The site on this target, an SIS domain-containing protein from Cellvibrionales, poses a problem of mixed chemistry. Leucine, isoleucine, phenylalanine and proline side chains lie among charged groups, small polar residues and glycine-containing loops. A binder has to cover the greasy parts without leaving the polar ones buried and unpartnered.

The target sequence is: MDQLVFKHLQNHIETTMTMGENCANKIAEAAEKVTQALLSGQSIYSCGIGETAPLSQLFVHYLTAGYQIERPGFPAIDLGGLTQIDQGNQSLSNSLHIHGKSGDILVVFSVGSNNPCLKNTIEAAVEKGLLVLLISTTEDDLLAQGLGQQDLEISCANYGKQAISAVNFLIIQCLCTLIDNKIFGGN

The starting design, a 68-residue minibinder, is: MTLEEAQAREAQFRRNMPEIAREWREAARASGDPSGEAAREAERLVADLRRFAERVLGWFDRKIRRLQ

Folding the sequences together gives this model.
């Protein structure tokens, strides 16, 4: 029983180190883009589907309520929370069309399904002039195809289903740490 | 958050905002854009930064009053 716990933890350690080696520069670049948007008075929109929906909500919670420091809330909105009527694969994109403005940011959390609802939301963001930050896996090639030249992808390696959500959570923590440090200072 | 912590964070924030403005202005100069558009865009961004800073400093002012 405890051997299964150690094996599971070892897999996460290896995944996290590989993510750091492969994605640290992209994570830092994404944090700079979010910071610049916030400093310019823009809003952050966030979305996920299925198991990434709670990750989107958590990211918005850290931006609005705080992560590690007490500070004024940043304007961030989870698109799933704005949806009033189930419109299938158009639910999130329709909410973004109503609320999103040019210069705002859309952050998309994906676990490798090429989800058509997320695809439509990315297309809406690009059409409206939002910057897209896609947190993806190697199995999200159709989502990645929708990105424009200025958009960013943080492509997580596909280390197995159990690790992908943990990697998304660690990226959220990194982003929030970097954003807070840039605006309010570390040391 | 204690009063001392709030004051220290406000002071750090006041130091950070001019540094960000200088970074943006320097990037515009380094672009070498002879049209002047990069410099005008940098000044628009700095104006936005100033408005953001005013909102944050307002928040610190209220927080510090409540802690006193």
């Amino acid at each position: 029983m405890d051997q299964l716990v150690f094996k599971h933890l070892q897999n996460h350690i290896e995944t996290t180190m590989t993510m750091g080696e492969n994605c640290a520069n992209k994570i830092a670049e994404a944090a700079e883009k979010v910071t610049q948007a916030l400093l310019s008075g823009q809003s952050i929109y966030s979305c996920g589907i299925g198991e990434t929906a709670p990750l989107s909500q958590l990211f918005v919670h850290y931006l609005t309520a705080g992560y590690q420091i007490e500070r004024p809330g940043f304007p961030a909105i989870d698109l799933g929370g704005l949806t009033q009527i189930d419109q299938g694969n158009q639910s999130l994109s329709n909410s973004l069309h109503i609320h999103g403005k040019s210069g705002d940011i859309l952050v998309v959390f994906s676990v490798g399904s090429n989800n058509p609802c997320l695809k439509n939301t990315i297309e809406a963001a690009v059409e409206k002039g939002l910057l897209v930050l896609l947190i993806s896996t190697t199995e999200d090639d159709l989502l990645a195809q929708g990105l424009g030249q200025q958009d960013l992808e943080i492509s997580c390696a596909n280390y197995g289903k159990q690790a992908i959500s943990a990697v998304n959570f660690l990226i959220i923590q990194c982003l929030c740490t970097l954003i807070d440090n840039k605006i309010f200072g570390g040391n | 958050m204690t009063l001392e912590e709030a004051q220290a964070r406000e002071a750090q924030f006041r130091r950070n905002m001019p540094e960000i403005a200088r970074e943006w202005r320097e990037a515009a100069r380094a672009s070498g854009d002879p049209s002047g558009e990069a410099a005008r865009e940098a000044e628009r961004l700095v104006a936005d930064l100033r408005r953001f800073a005013e909102r944050v400093l307002g928040w610190f002012d209220r927080k510090i009053r409540r802690l006193q």

The binder meets the site with two helices. Every edit is made in the binder, and each variant is built from and compared with the working design, the best one so far. All structures and effects here come from computation, not from experiment.

Problem: Suppose D48V is introduced. What happens to binding?

Solution: Binding is predicted to increase. Position 48, in the binder's second helix, rests against target Ser40 as either aspartate or valine. Removing a charge from that contact may make it cheaper to bury, although the contacts show no gain: binder Met1 loses a backbone hydrogen bond to target Glu70, and binder Phe52 leaves target Leu38 and Phe74. This variant becomes the working design.

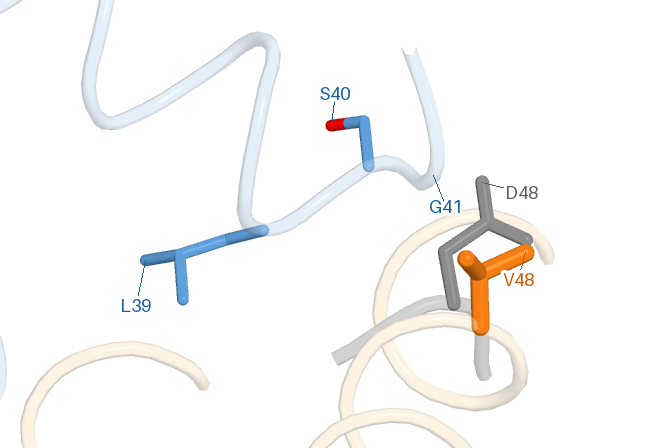
D48V beside target Leu39, Ser40 and Gly41, with the old side chain gray, the new one orange and target residues blue. Dashes in these pictures mark polar contacts in a single prediction; the discussion ignores those that don't recur across predictions.

Problem: Is the F13I, I20Y variant going to bind the target worse?

Solution: Yes, it is predicted to. In the first helix, the smaller Ile13 keeps target Phe184 but loses Ile183. Tyr20 still covers target Leu39, reaches Gln36, and swaps packing against Lys182 for a hydrogen bond to its backbone. Binder Glu23 loses its salt bridge to that lysine. New hydrogen bonds apparently do not make up for these losses.

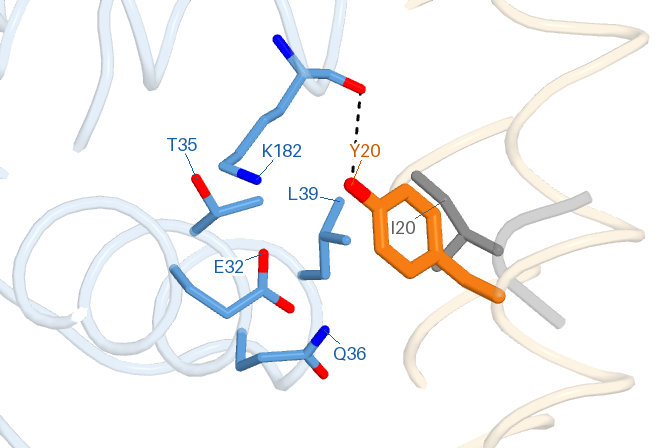
I20Y with target Gln36, Leu39 and Lys182.

Problem: Say what E43A and V48D do to the interaction with the target.

Solution: They loosen it in the model. Position 43, in the second helix, has no steady target contact before or after, while Asp48 returns to target Ser40. Since this undoes the earlier gain, the restored charge is the likelier cause.

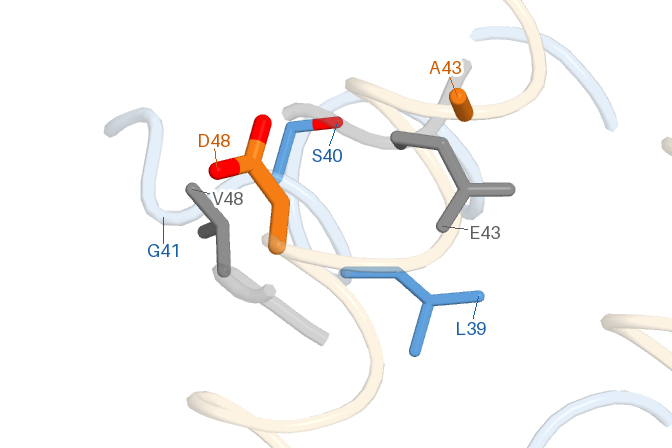
V48D and E43A, shown with target Leu39, Ser40 and Gly41.

Problem: What happens to binding with R9D and F52H?

Solution: Predicted binding falls sharply. Binder Arg9, in the first helix, lies against target Ile69, which the short aspartate no longer reaches. In the second helix, Phe52 covers target Leu39, whereas the more polar histidine only grazes Leu38 and Leu39. Either loss of nonpolar contact could be responsible.

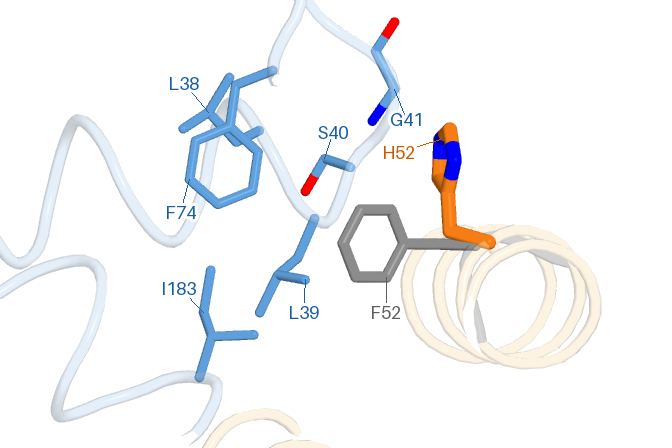
F52H with target Leu38, Leu39, Phe74 and Ile183.

Problem: Will the E23L, V48P variant bind worse?

Solution: Yes, worse by prediction. Leucine at binder position 23 gives up the salt bridge to target Lys182 and finds no other partner. Pro48 moves from target Ser40 to Gly41, and binder Ile20 and Trp24 lose some packing. Proline lacks the amide hydrogen that a helix needs, so local distortion may contribute.

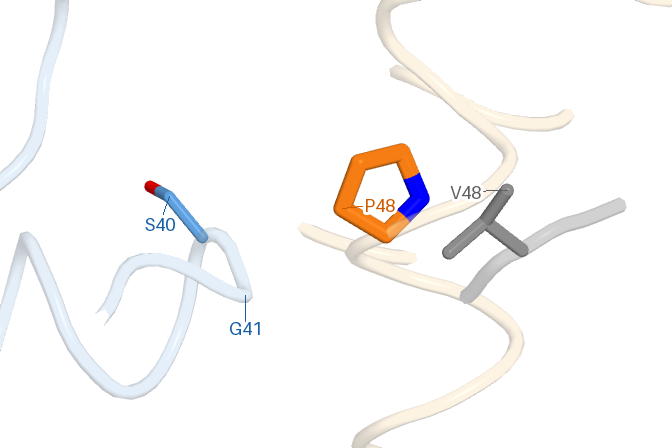
V48P near target Ser40 and Gly41, with the old binder laid onto the new pose.

Problem: What do F13Y and V56G do to the interaction?

Solution: They are computed to loosen it. Tyr13 keeps the phenylalanine's contacts with target Ile183 and Phe184. Val56, in the second helix, sits against target Pro72 and Phe184, but glycine only brushes Pro72. The vacated space and glycine's poor helix propensity make V56G the stronger suspect, though it is not tested alone.

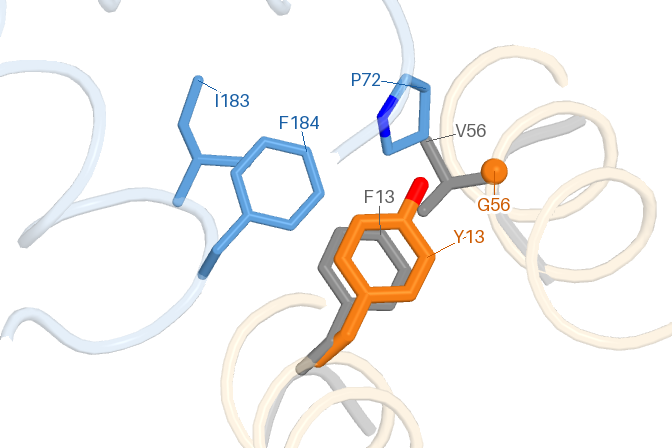
F13Y and V56G with target Pro72, Ile183 and Phe184.

Problem: Suppose K63F goes in. How does binding respond?

Solution: It is expected to decrease. Lys63, late in the binder's second helix, forms a salt bridge with target Glu70. Phenylalanine lies against the same glutamate but offers it no countercharge. As this is the only edit, it suggests that the charge pairing is worth more here than nonpolar bulk.

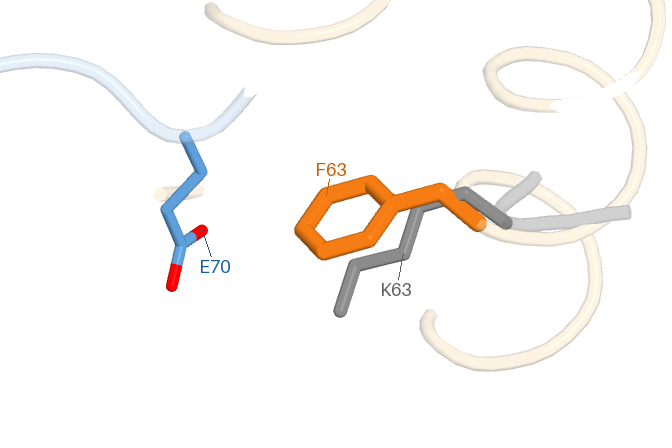
K63F beside target Glu70.

Problem: Is the F13I, K63S variant going to bind worse?

Solution: Yes, far worse in the model. Ile13 reaches both target Ile183 and Phe184 this time, but Ser63 is too short to engage Glu70. Binder Ile20 and Glu23 also lose hold of target Lys182. Salt bridges thus disappear from both helices, which may explain the size of the drop.

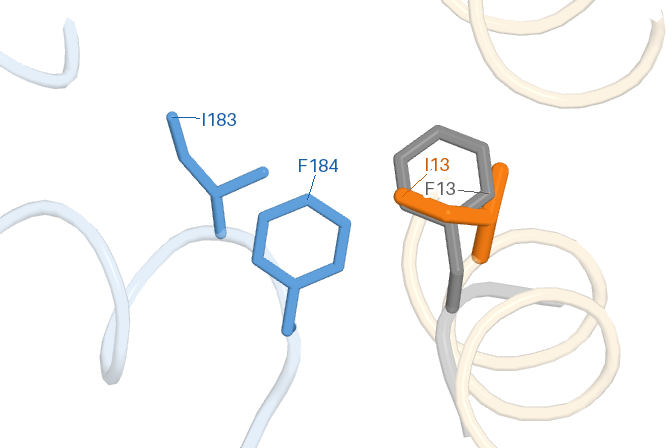
F13I against target Ile183 and Phe184.

Problem: Say what V48Q and W59M do to the interaction.

Solution: They loosen it greatly, by prediction. Gln48 still meets target Ser40. The broad ring of Trp59, in the second helix, spans the target loop at Glu70, Arg71 and Pro72, while the slender methionine retains only Pro72. That lost coverage is the more visible explanation, but the glutamine may share the blame.

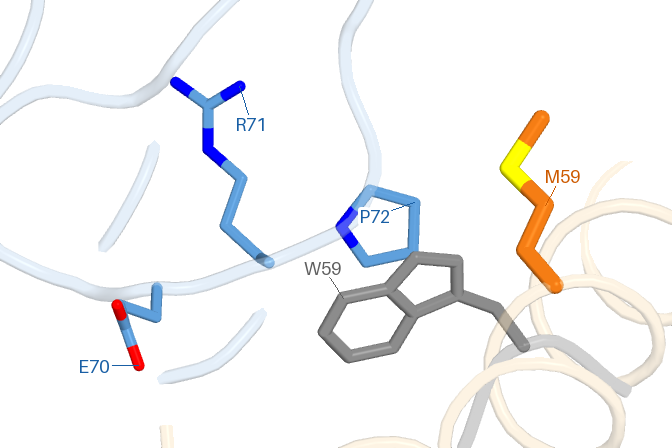
W59M with target Glu70, Arg71 and Pro72.

Problem: What happens to binding when L49Y is introduced?

Solution: Computed binding decreases steeply. Leu49, in the second helix, meets target Leu39. Tyrosine does too, but the binder shifts its pose, pulling Ile20 off target Lys182 and Phe60 off target Phe184. The larger ring probably does not fit where leucine does, and so disturbs distant contacts.

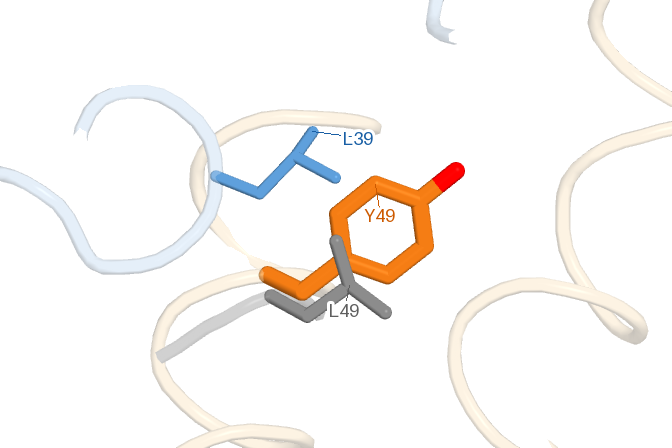
L49Y beside target Leu39.

Problem: Does the L45K, V56T variant bind worse?

Solution: No, it is predicted to bind better. In the second helix, Leu45 only skims target Ser40, and lysine skims Gln36 as well. Threonine has valine's branched shape and preserves the packing on target Pro72 and Phe184. Binder Arg9 gains contact with that phenylalanine, while Glu23 comes near the like charge of target Glu32. These small changes do not clearly explain the gain. Both edits enter the working design.

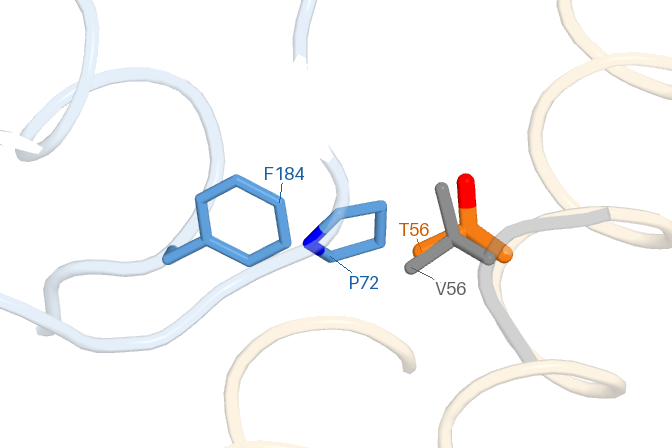
V56T with target Pro72 and Phe184.

Problem: What do Q12K and E23D do to the interaction?

Solution: Nothing notable; the modelled interaction holds. In the first helix, Lys12 keeps target Gly185 but loses Gly186. The shorter Asp23 forfeits the salt bridge to target Lys182, yet also escapes target Glu32, so lost attraction and relieved repulsion may cancel. The working design is unchanged.

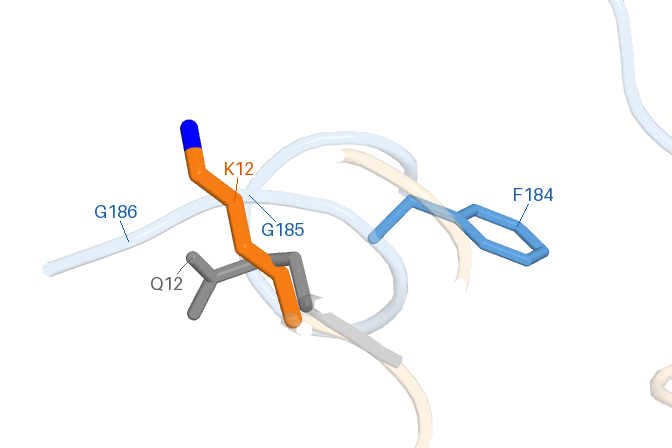
Q12K with target Phe184, Gly185 and Gly186.

Problem: Suppose W24Y and V48D are introduced together. What happens to binding?

Solution: Predicted binding increases. Trp24, in the first helix, leans on target Gln36 and Leu39; tyrosine gives up Leu39 but both packs against Gln36 and hydrogen-bonds to it. Asp48 stays on target Ser40, binder Phe52 regains target Leu38, and binder Glu23 moves away from target Glu32. Since valine outperformed aspartate earlier, Tyr24 is the likelier source of the gain, though it is not isolated. Both edits are carried forward.

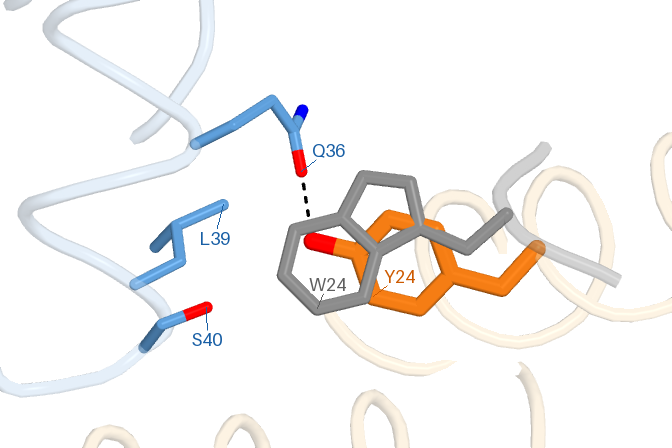
W24Y with target Gln36, Leu39 and Ser40.

Problem: Is the N16Y, W59E variant going to bind worse?

Solution: Yes, much worse by computation. Asn16, in the first helix, hydrogen-bonds to the target backbone at Ile183 and Gly185. Tyrosine bonds to the Lys182 backbone instead and packs on Lys182 and Ile183. Glu59 holds only target Pro72, as methionine did, and brings a negative charge toward the loop bearing Glu70. Losing the tryptophan's coverage again accompanies a large drop.

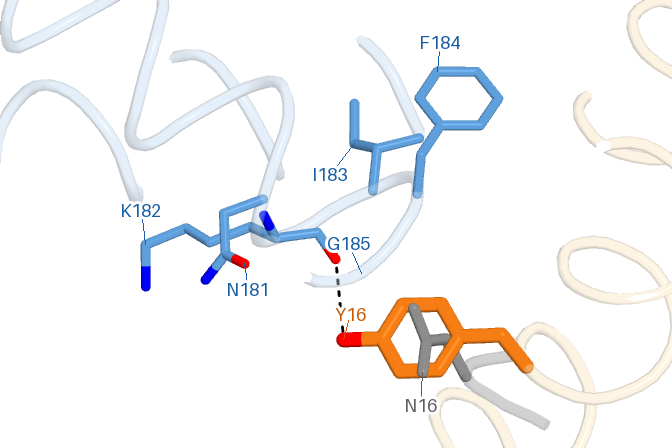
N16Y with target Lys182, Ile183 and Gly185.

Problem: Say what D48N and F60L do to the interaction.

Solution: They are predicted to loosen it. Asn48 keeps the contact with target Ser40. Phe60, in the second helix, touches target Phe184, and the smaller leucine falls short of it. The missing contact between aromatic rings is a plausible cause.

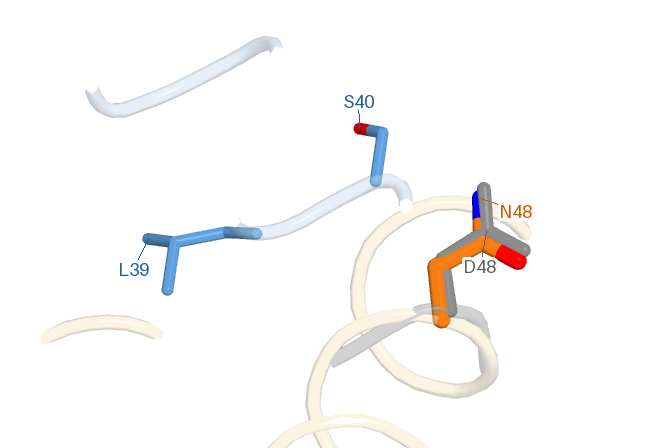
D48N beside target Leu39 and Ser40.

Problem: What happens to binding with D48N alone?

Solution: It stays put in the model, as does the working design. Asparagine is about the size of aspartate and meets target Ser40 just as aspartate does. This points to F60L as the cause of the previous loss. It also suggests that valine's earlier advantage reflects its shape or greasiness more than its lack of charge.

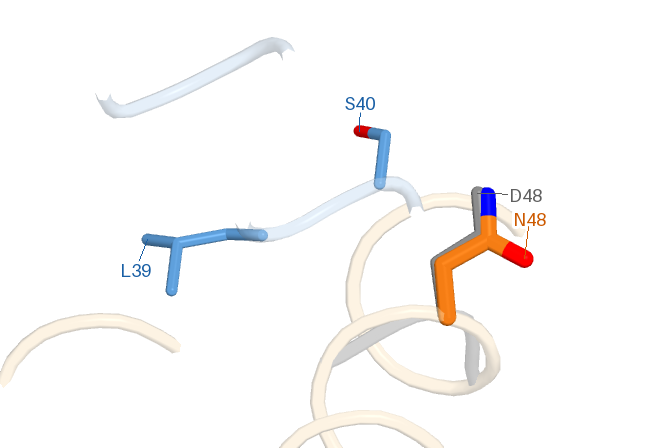
D48N, as a single edit, with target Leu39 and Ser40.

Problem: Will the L49K, F52R variant bind worse?

Solution: Yes, the prediction is far worse. In the working design, Leu49 meets target Leu39, and Phe52 nestles among target Leu38, Leu39, Phe74 and Ile183. The variant cannot be placed with confidence, so its contacts are unknown. Burying positive charges against this greasy patch is presumably too costly.

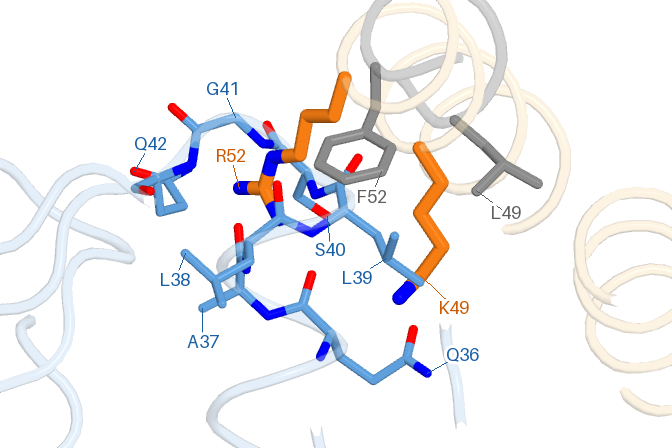
F52R and L49K near target Leu38, Leu39 and Ser40, with the variant laid onto the earlier design's pose.

Problem: What do M17H and F52S do to the interaction?

Solution: They loosen it severely in the model. Position 17, in the first helix, is marginal either way, brushing target Ile183 as methionine and Leu39 as histidine. Ser52 abandons the phenylalanine's packing and only skims target Leu39, Ser40 and Gly41. The pose shifts, with binder Phe13 moving onto target Leu39. The unfilled hydrophobic patch is the probable cause.

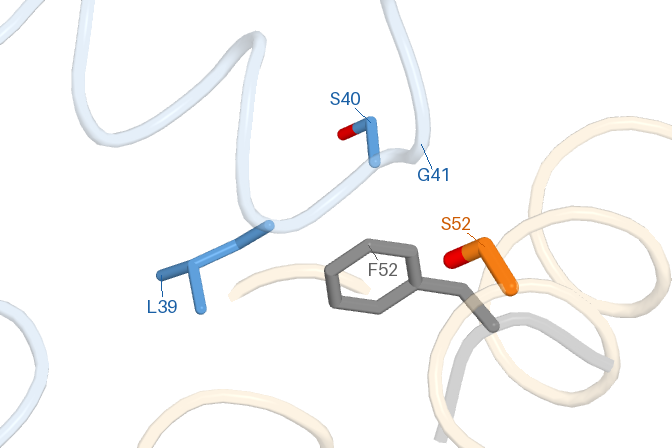
F52S near target Leu39, Ser40 and Gly41, with the old binder laid onto the new pose.

The best design overall is the working design reached with W24Y and V48D. It differs from the start by W24Y, L45K and V56T, position 48 having returned to aspartate. It is predicted to bind far better than the start, with a confidently modelled interface.

Its sequence is: MTLEEAQAREAQFRRNMPEIAREYREAARASGDPSGEAAREAERKVADLRRFAERTLGWFDRKIRRLQ

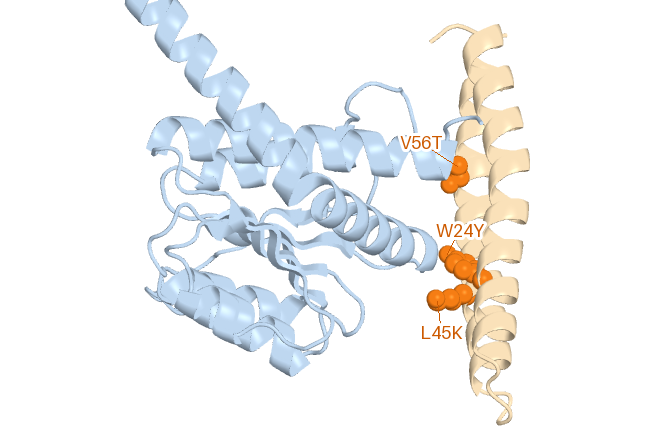
The whole final complex, with the target pale blue, the binder pale orange and side chains that differ from the start as orange spheres.

For this target, the predictions favor a well-fitted hydrophobic center on the binder: phenylalanine at 52 for target Leu38, Leu39, Phe74 and Ile183, leucine at 49 for Leu39, tryptophan at 59 across the Glu70 to Pro72 loop, and phenylalanine at 60 for Phe184. Binder Phe13 and Ile20 extend this surface, and position 56 suits a small branched residue, threonine or valine. Much of this evidence comes from paired edits, so individual contributions remain uncertain.

Around that center, the models favor polar partners: binder Lys63 for target Glu70, Tyr24 for target Gln36, and Asn16 for the target backbone. Binder position 48 accepts valine, aspartate or asparagine, and the salt bridge from Glu23 appears negotiable. The predictions argue against polar or charged residues at binder position 52, a charge or bulky ring at 49, smaller side chains at 59 and 60, glycine or proline within the second helix, and loss of the positive charge at 63.